Some protein surfaces offer a binder one obvious greasy pocket. This one does not. Its exposed aromatic rings sit among acidic side chains, with flexible loops and the start of the chain close by. A binder has to cover the rings with nonpolar surface while also giving the acids positively charged partners, all from the same few helical turns.

The target is a DUF3237 domain-containing protein from Pseudomonas, and the binder is a 63-residue helical miniprotein. Nobody has measured binding for any design here: the structures and the outcomes alike are computed predictions.

Target sequence: MSQAHLKDLIHHNEPGNSKATGTFTVSLDGAPFPLPPEKRLDFEKHLGDEFSETRWIGRRVGEQPDANYQAVVLTISDSVPDGTHQVTYFGDVTVTYALVKNNLIVGYEAREGELTLTSDRTSGQEHIYGTFTNCRMVQDGAPQNEFRMSGTYDLKDVHIIP

Starting binder sequence: MNPFVRFVLENIEKFSPDELVAIADIAFEMYISSDSEDSITEEEYLAVRRAIKRRYRKLLRQQ

A model of the two together, with the target as the first chain:
Amino acid sequence: MSQAHLKDLIHHNEPGNSKATGTFTVSLDGAPFPLPPEKRLDFEKHLGDEFSETRWIGRRVGEQPDANYQAVVLTISDSVPDGTHQVTYFGDVTVTYALVKNNLIVGYEAREGELTLTSDRTSGQEHIYGTFTNCRMVQDGAPQNEFRMSGTYDLKDVHIIP
Amino acid sequence: MNPFVRFVLENIEKFSPDELVAIADIAFEMYISSDSEDSITEEEYLAVRRAIKRRYRKLLRQQ
């Protein structure tokens, strides 16, 4: 994954993007770079035009410089129904873990796993919740570096466009 | 445009899902191999990646 793509995944002030609230728990097995549970997390929702998808980002809010920046990104195509879905590298449901190491963004992308989705868009605000399970997270450019990631999410868009 | 990138983009519909993943890995290696004759720019890498993602999803949805 390129540095520009990773930066685009984790930082935005673009139309269609909004703050979110909720919870994001992560269980890492054998991971060299876990998302620390005591770290303060912030959430955003990003709408994508090119692929008709929504990205939900949970990231560590940290001090300058961003030497310890960490993020988990769920990317879900807008046509995905509620239920259980396979997490794939380029499919309709993808999971990304990103961190800064040595002033570079390092990305891990799930090659397999499962995600359960329940969504509610009744008020023009989107609410999603569920789990992701046994995602095999593989580092771009260093495929020997992998770990398993599972977690829960319960995220709600707080942006209301007047 | 790099000849590999041109070949991939012109033939994108001929690749299987497994081949698309392999091509993405090759393109990434070419992108991070700075100072190589075979290197590609960030713009070229992103173009290949977008084309792969688009094609991969089309194949997935046809199953």
């Amino acid at each position: 994954m390129s540095q520009a793509h990773l930066k685009d995944l984790i930082h935005h002030n673009e139309p269609g993007n909004s703050k979110a609230t909720g919870t994001f728990t992560v269980s890492l097995d054998g991971a060299p770079f876990p998302l620390p549970p005591e770290k303060r997390l912030d959430f955003e929702k990003h709408l994508g035009d090119e692929f008709s998808e929504t990205r939900w980002i949970g990231r560590r809010v940290g001090e300058q410089p961003d030497a310890n920046y960490q993020a988990v990104v769920l990317t879900i195509s807008d046509s995905v129904p509620d239920g259980t879905h396979q997490v794939t590298y380029f499919g309709d449901v993808t999971v990304t873990y990103a961190l800064v190491k040595n002033n570079l963004i390092v990305g891990y992308e799930a090659r397999e796993g499962e995600l359960t989705l329940t969504s509610d868009r009744t008020s023009g605000q989107e609410h999603i919740y569920g789990t992701f399970t046994n995602c095999r997270m593989v580092q771009d450019g260093a495929p020997q570096n992998e770990f398993r990631m599972s977690g829960t999410y319960d995220l709600k868009d707080v942006h209301i466009i007047p | 445009m790099n000849p590999f990138v041109r070949f991939v983009l012109e033939n994108i519909e001929k690749f299987s899902p497994d081949e698309l993943v392999a091509i993405a890995d090759i393109a990434f290696e070419m992108y991070i191999s700075s100072d190589s004759e075979d290197s590609i720019t960030e713009e070229e890498y992103l173009a290949v990646r977008r084309a792969i993602k688009r094609r991969y999803r089309k194949l997935l949805r046809q199953q």

Two binder helices do the work. In helix 2, Val21 and Ala24 cover the target's Tyr89 and Phe90, Asp25 pairs with the target's Arg111, and Phe28 and Tyr31 reach its Met1, Ser2, Asp140 and Gly141. Helix 3 is rich in arginine. Its Arg49, Arg50, Arg54, Arg57 and Arg61 face the target's Glu50, Glu53, Asp92 and Glu109, while Ile52 and Tyr56 lie against Phe90.

Each trial below changes two binder residues in the best design so far.

### Trial 1: positions 31 and 52

The mutations are p.Tyr31Glu and p.Ile52Arg. Together they are computed to be strongly unfavorable, so the starting design stays in place. Tyr31 had rested on the target's Ser2 and Ile52 on its Phe90. With both changed, the model no longer settles on a clear placement, so there are no new contacts to read. A likely reason is that two charged side chains replace two largely nonpolar ones.

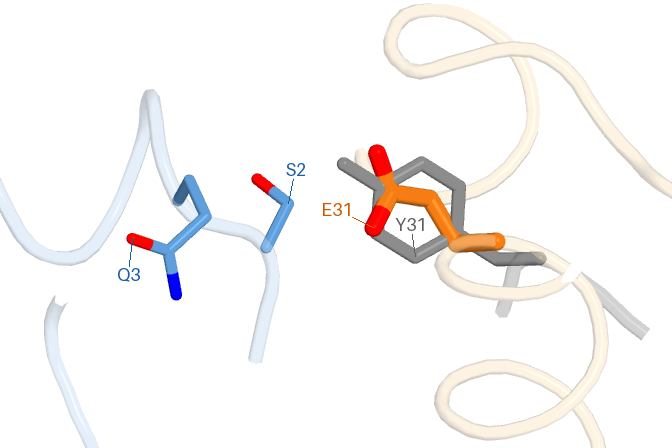
Close-up of p.Tyr31Glu near the target's Ser2 and Gln3, with the old side chain in gray, the new one in orange and the target in blue. Only one of the repeated predictions is pictured each time, with dashes for its possible hydrogen bonds; a bond that most other predictions lack is treated as absent in the text.

### Trial 2: positions 25 and 57

Here p.Asp25Gly joins p.Arg57Ala. The pair scores far below the starting design and is dropped. Asp25 had formed a salt bridge with the target's Arg111. Arg57 had bridged Glu53 and Asp92 and hydrogen-bonded to Ser77 and the backbone of Gly91. Neither glycine nor alanine has a side chain that can do this, which probably explains why the predicted complex loses its definition.

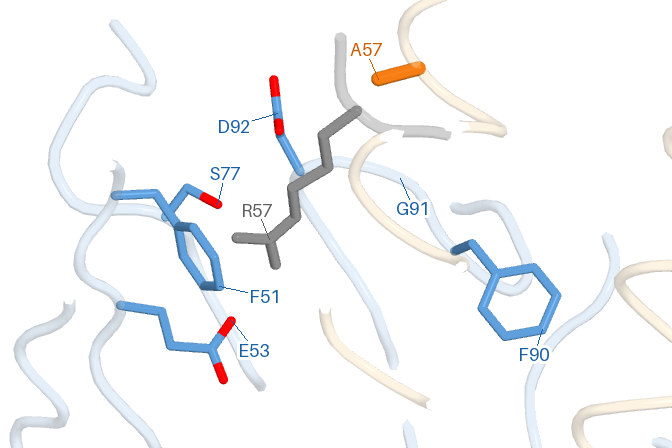
Close-up of p.Arg57Ala, with the target's Phe51, Glu53, Ser77, Phe90, Gly91 and Asp92.

### Trial 3: positions 28 and 60

The next pair is p.Phe28Tyr with p.Leu60Glu. A large predicted gain follows, and both mutations are carried forward. Tyr28 keeps the contacts Phe28 had with the target's Met1, Asp140 and Gly141. Leu60 had made only glancing contact with the target, whereas Glu60 hydrogen-bonds to Thr88 and to the backbone of Asp92. Those new bonds may outweigh the cost of placing Glu60 near the like-charged Asp92, though the trial cannot divide the credit between the two positions.

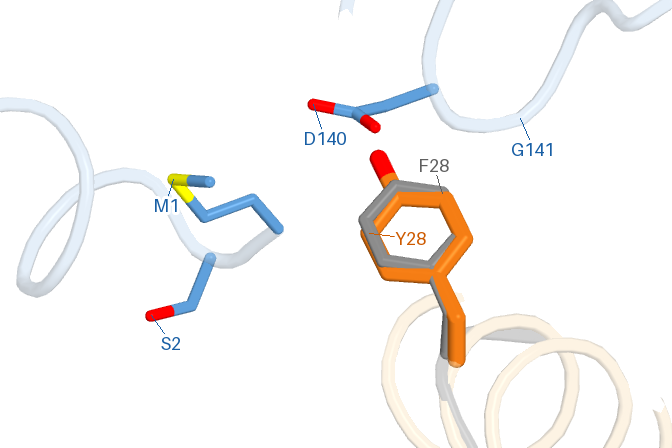
Close-up of p.Phe28Tyr, with the target's Met1, Ser2, Asp140 and Gly141.

### Trial 4: positions 28 and 50

Now p.Tyr28Trp is combined with p.Arg50Asn. This is predicted to be highly deleterious, and Tyr28 and Arg50 remain. Trp28 still touches Met1, and hydrogen-bonds to its backbone, but loses Asp140 and Gly141. Asn50 rests on Phe51 but brings no positive charge to this acidic neighborhood. Elsewhere, Arg49 loses its salt bridge with the target's Glu109. The larger ring at 28 may fit less well, but the pairing leaves that open.

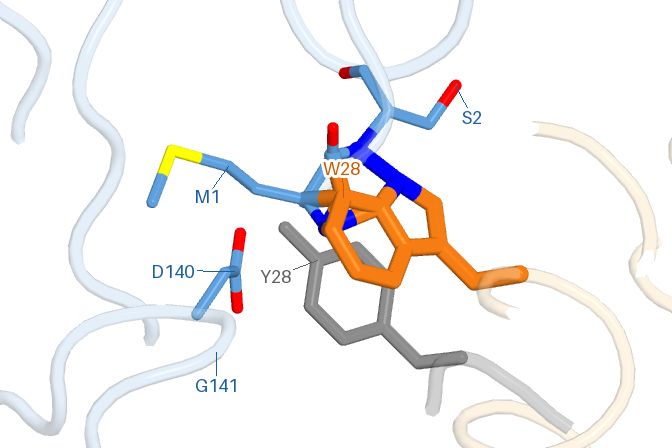
Close-up of p.Tyr28Trp from the pair with p.Arg50Asn, with the target's Met1, Ser2, Asp140 and Gly141.

### Trial 5: positions 28 and 49

Tryptophan returns at 28, this time as p.Tyr28Trp with p.Arg49Gln. Once more the predicted loss is large, and the best design so far is unchanged. Trp28 now keeps every contact Tyr28 had and adds Ser2, so lost contact at 28 does not account for the result. Gln49 still lies on Phe90 but, being uncharged, gives up the salt bridge with Glu109. That lost charge pair is the clearest candidate.

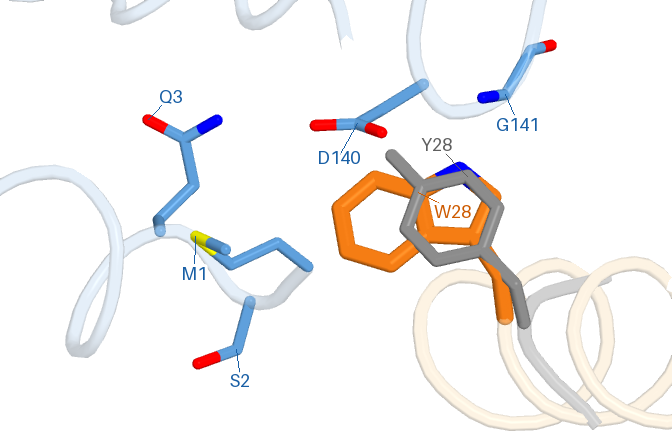
Close-up of p.Tyr28Trp from the pair with p.Arg49Gln, with the target's Met1, Ser2, Gln3, Asp140 and Gly141.

### Trial 6: positions 31 and 56

This trial pairs p.Tyr31Leu with p.Tyr56Trp. It is predicted to be beneficial, and both mutations join the best design so far. Leu31 holds the same contact with the target's Ser2 that Tyr31 had. Trp56 keeps Thr88 and Phe90, adds Tyr89 and a hydrogen bond to Thr88, and gives up Gly91. The broader aromatic surface plausibly suits this ring-lined patch, although the contribution of Leu31 is not isolated.

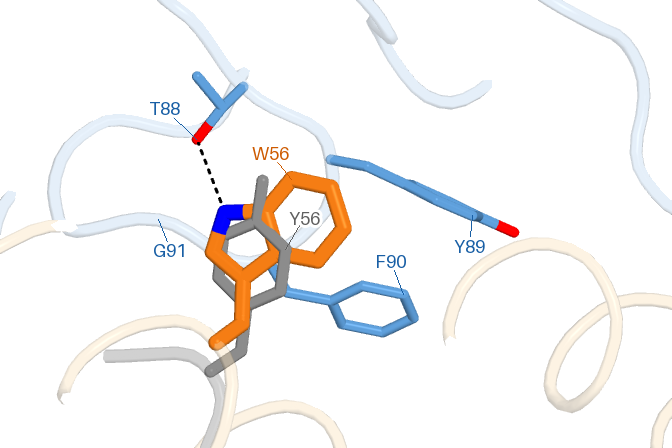
Close-up of p.Tyr56Trp, with the target's Thr88, Tyr89, Phe90 and Gly91.

### Trial 7: positions 49 and 57

The mutations are p.Arg49Ile and p.Arg57Lys. The design scores far below the best so far, and neither is kept. Ile49 stays on Phe90 but cannot pair with Glu109. Lys57 retains Ser77 and Asp92 while losing Glu53 and the backbone bonds to Phe90 and Gly91. Binder Tyr45 also lets go of Met1. Fewer charge pairs on an acidic surface is a reasonable explanation, shared between the two positions for now.

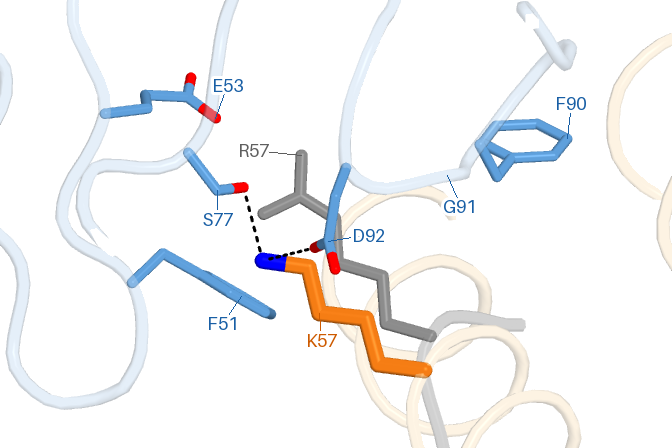
Close-up of p.Arg57Lys from the pair with p.Arg49Ile, with the target's Phe51, Glu53, Ser77, Phe90, Gly91 and Asp92.

### Trial 8: positions 46 and 57

Lysine at 57 appears again, in p.Arg57Lys alongside p.Leu46Met. This time the change is predicted to be neutral, and the best design so far stands. Met46 rests on the target's His5, which Leu46 only grazed. Lys57 shows the same altered contacts as in trial 7. Its retained positive charge may be enough to get by, which points toward Arg49 as the costlier loss there, unless Met46 is compensating here.

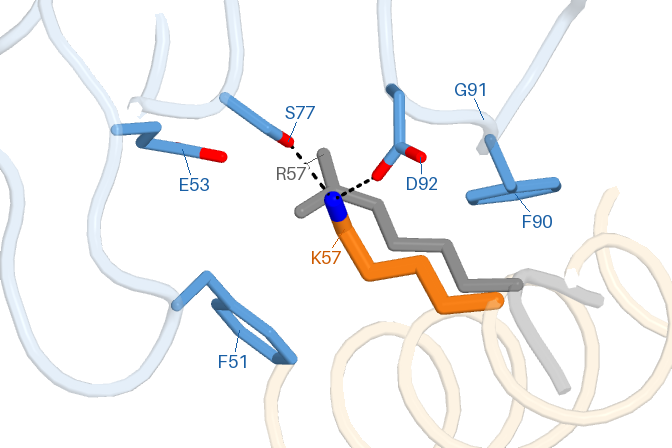
Close-up of p.Arg57Lys from the pair with p.Leu46Met, with the target's Phe51, Glu53, Ser77, Phe90, Gly91 and Asp92.

### Trial 9: positions 24 and 54

A large side chain enters helix 2 with p.Ala24Trp, together with p.Arg54Asn. The two are computed to be very unfavorable and are set aside. Ala24 had sat against Phe90, and Arg54 had paired with Glu50 while covering Phe51. The changed design has no clearly defined placement on the target. Tryptophan's bulk where alanine fits closely is a likely problem, and the lost charge at 54 may add to it.

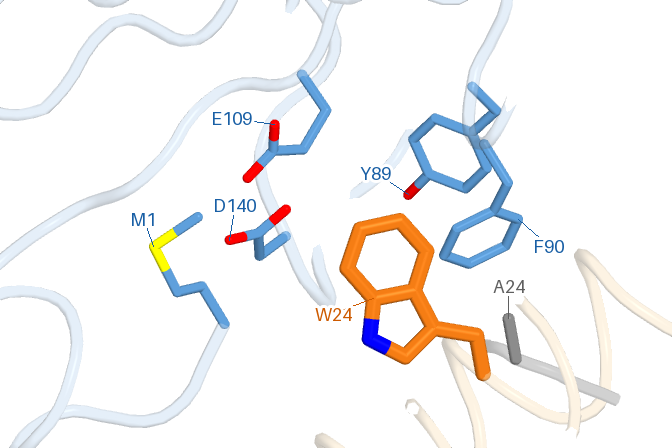
Close-up of p.Ala24Trp, with the target's Met1, Tyr89, Phe90, Glu109 and Asp140.

### Trial 10: positions 31 and 61

Here p.Leu31Tyr restores the starting residue, and p.Arg61Asn accompanies it. The result is a large predicted loss, so Leu31 and Arg61 stay. Tyr31 touches Ser2 just as Leu31 did, so position 31 offers no visible explanation. Asn61 is uncharged and barely reaches Asp92, where Arg61 had formed a salt bridge. Glu60 also loses its hydrogen bond to the Asp92 backbone. The missing charge pair is the more visible change.

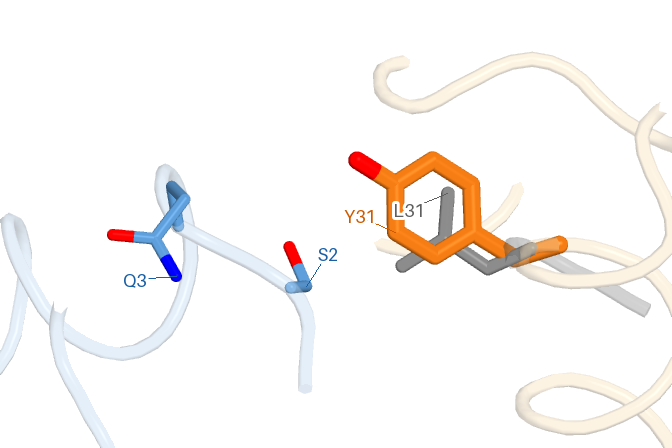
Close-up of p.Leu31Tyr, with the target's Ser2 and Gln3.

### Trial 11: positions 50 and 60

The pair is p.Arg50Lys and p.Glu60Arg. It is predicted to be strongly deleterious, leaving the best design so far as it was. Lys50 keeps the positive charge but only brushes Phe51 and loses the salt bridge with Glu50. Arg60 finds no lasting partner, so both hydrogen bonds made by Glu60 disappear. Opposite charge near Asp92 might have looked attractive, yet the model shows no such pairing. Those lost polar contacts probably matter.

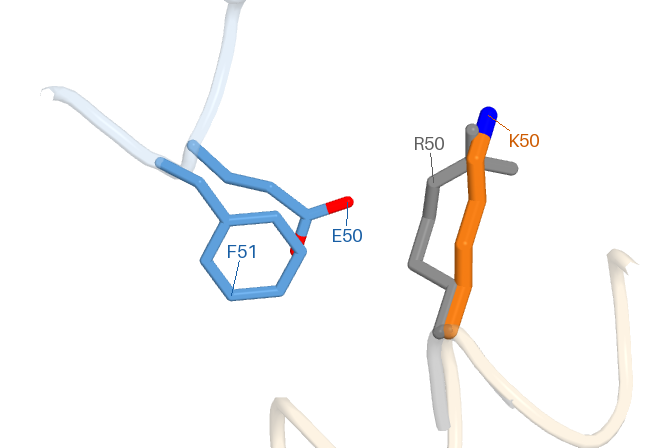
Close-up of p.Arg50Lys, with the target's Glu50 and Phe51.

### Trial 12: positions 45 and 57

Next come p.Tyr45Val and p.Arg57Ile. They score far below the best design so far and are not adopted. Tyr45 had covered Met1 and Ser2 and hydrogen-bonded to the Met1 backbone; the smaller Val45 just reaches Ser2. Ile57 still lies on Phe51, Gly91 and Asp92, but it can form neither the salt bridges nor the hydrogen bonds of Arg57. Nonpolar contact alone seems a poor substitute beside these acids.

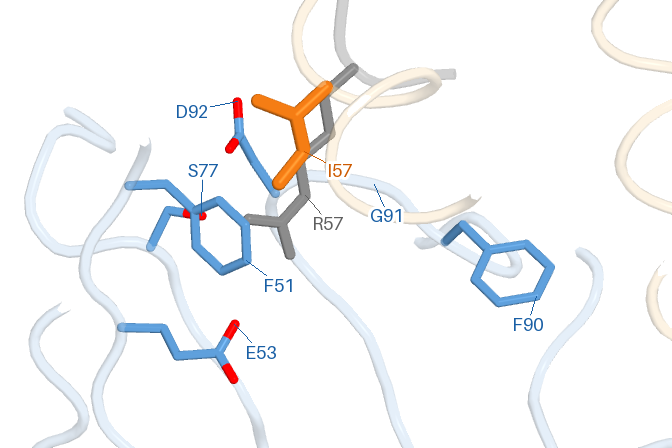
Close-up of p.Arg57Ile, with the target's Phe51, Glu53, Ser77, Phe90, Gly91 and Asp92.

### Trial 13: positions 57 and 61

Two arginines change at once, through p.Arg57Thr and p.Arg61Thr. There is a plain predicted loss, and both arginines are retained. Thr57 only skims Phe51, and Thr61 has no lasting contact, so every salt bridge these positions made with Glu53 and Asp92 is gone. Short, uncharged side chains likely cannot replace them. Why the loss is smaller than in trial 12 is not clear from the contacts.

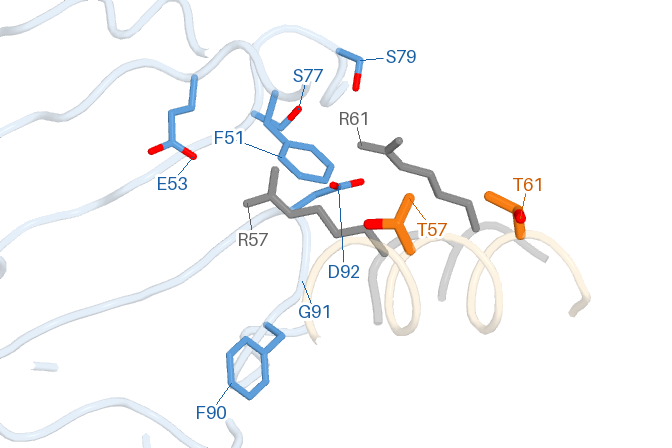
Close-up of p.Arg57Thr and p.Arg61Thr, with the target's Phe51, Glu53, Ser77, Ser79, Phe90, Gly91 and Asp92.

### Trial 14: positions 16 and 21

The mutations are p.Ser16Asn and p.Val21Ser. This pair is computed to be favorable, and both are carried forward. Position 16 lies in a binder loop and has no lasting target contact before or after. Ser21 stays against Tyr89, as Val21 did. Nearby, Ala24 now touches Tyr89 too, and Asp25 hydrogen-bonds to it. A smaller, more polar residue at 21 may permit this closer arrangement, but Asn16 could also contribute.

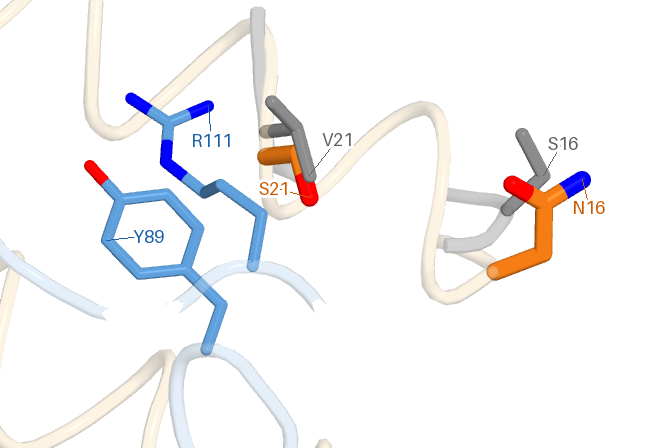
Close-up of p.Val21Ser and p.Ser16Asn, with the target's Tyr89 and Arg111.

### Trial 15: positions 21 and 60

Now p.Ser21Asp is tried with p.Glu60Leu. The combination is predicted to be deleterious, and Ser21 and Glu60 remain. Asp21 still rests on Tyr89. Leu60 keeps contact with Gly91 but, having no polar group on its side chain, loses the hydrogen bonds to Thr88 and the Asp92 backbone. Trp56 loses its own bond to Thr88 as well. This fits the polar role suggested for Glu60, without excluding a cost from Asp21.

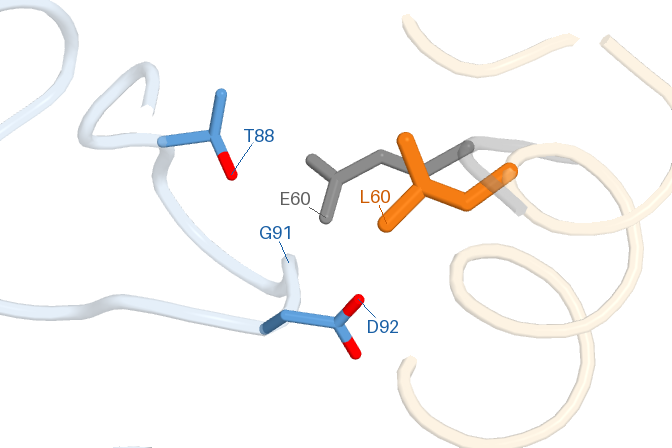
Close-up of p.Glu60Leu, with the target's Thr88, Gly91 and Asp92.

### Trial 16: positions 24 and 46

The last pair is p.Ala24Ser and p.Leu46Thr. The outcome is essentially level with the best design so far, which is therefore kept. Ser24 holds Tyr89 and Phe90 and gains a hydrogen bond to Tyr89, while Asp25 loses its own. Thr46 stays on His5 and adds a hydrogen bond. Both new residues are small and polar, and the gains may simply be offset by what shifts nearby.

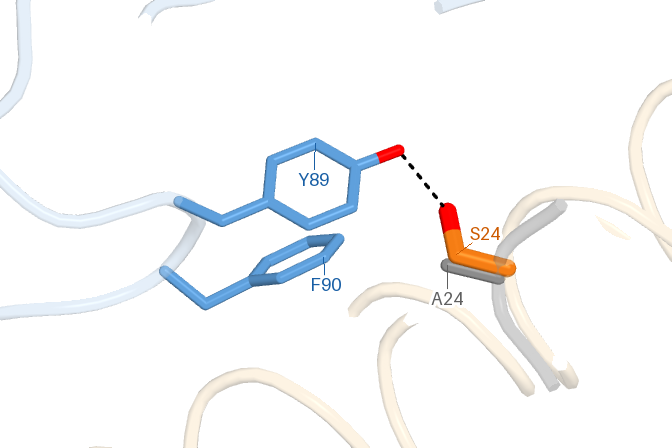
Close-up of p.Ala24Ser, with the target's Tyr89 and Phe90.

### The final design

The best design overall is the one from trial 14. It carries p.Ser16Asn, p.Val21Ser, p.Phe28Tyr, p.Tyr31Leu, p.Tyr56Trp and p.Leu60Glu, and is predicted to be a large improvement on the start.

Final binder sequence: MNPFVRFVLENIEKFNPDELSAIADIAYEMLISSDSEDSITEEEYLAVRRAIKRRWRKLERQQ

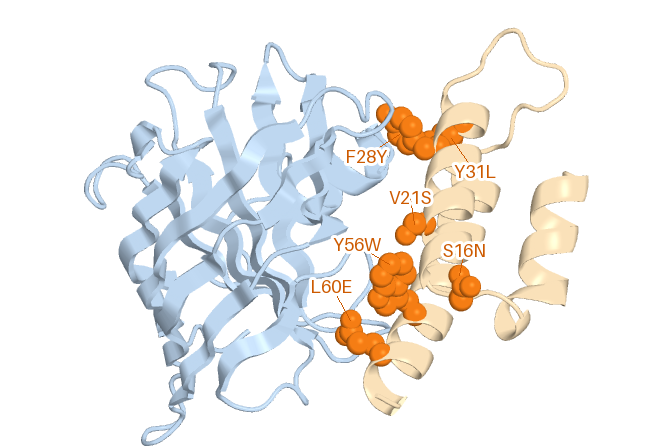
The whole final complex, with the target in pale blue, the binder in pale orange and the side chains that differ from the start as orange spheres.

### What this target wants from a binder

The predictions favor a helix 3 that keeps its positive charges. Arg57 is the busiest residue, reaching Glu53, Ser77, Gly91 and Asp92. Alanine, isoleucine and threonine there all came with losses, while lysine was tolerated in one pairing but not in another. Arg49 facing Glu109, Arg61 facing Asp92, and Arg50 and Arg54 near Glu50 and Phe51 also look worth keeping, though each was only tested alongside a second change.

Between those charges, the predictions favor nonpolar and aromatic cover: Trp56 over Thr88, Tyr89 and Phe90, Ile52 on Phe90, and Tyr45 on Met1 and Ser2. Tyrosine suits position 28 in the best design, whereas tryptophan there appeared in two large losses. Leucine at 31 belongs to a favorable pair, and glutamate there to a very unfavorable one.

Against Tyr89, small residues look best: serine at 21, and alanine or serine at 24. Position 46 is forgiving, with leucine, methionine and threonine about equal in the pairs tested. At 60, glutamate is favored for its hydrogen bonds, despite the nearby Asp92; both leucine and arginine came with losses.

What to avoid, then, is trading a charge-paired arginine for a neutral side chain, or forcing bulk into the close contact at 24. Because every trial changed two residues, these are leanings to test one position at a time, not settled rules.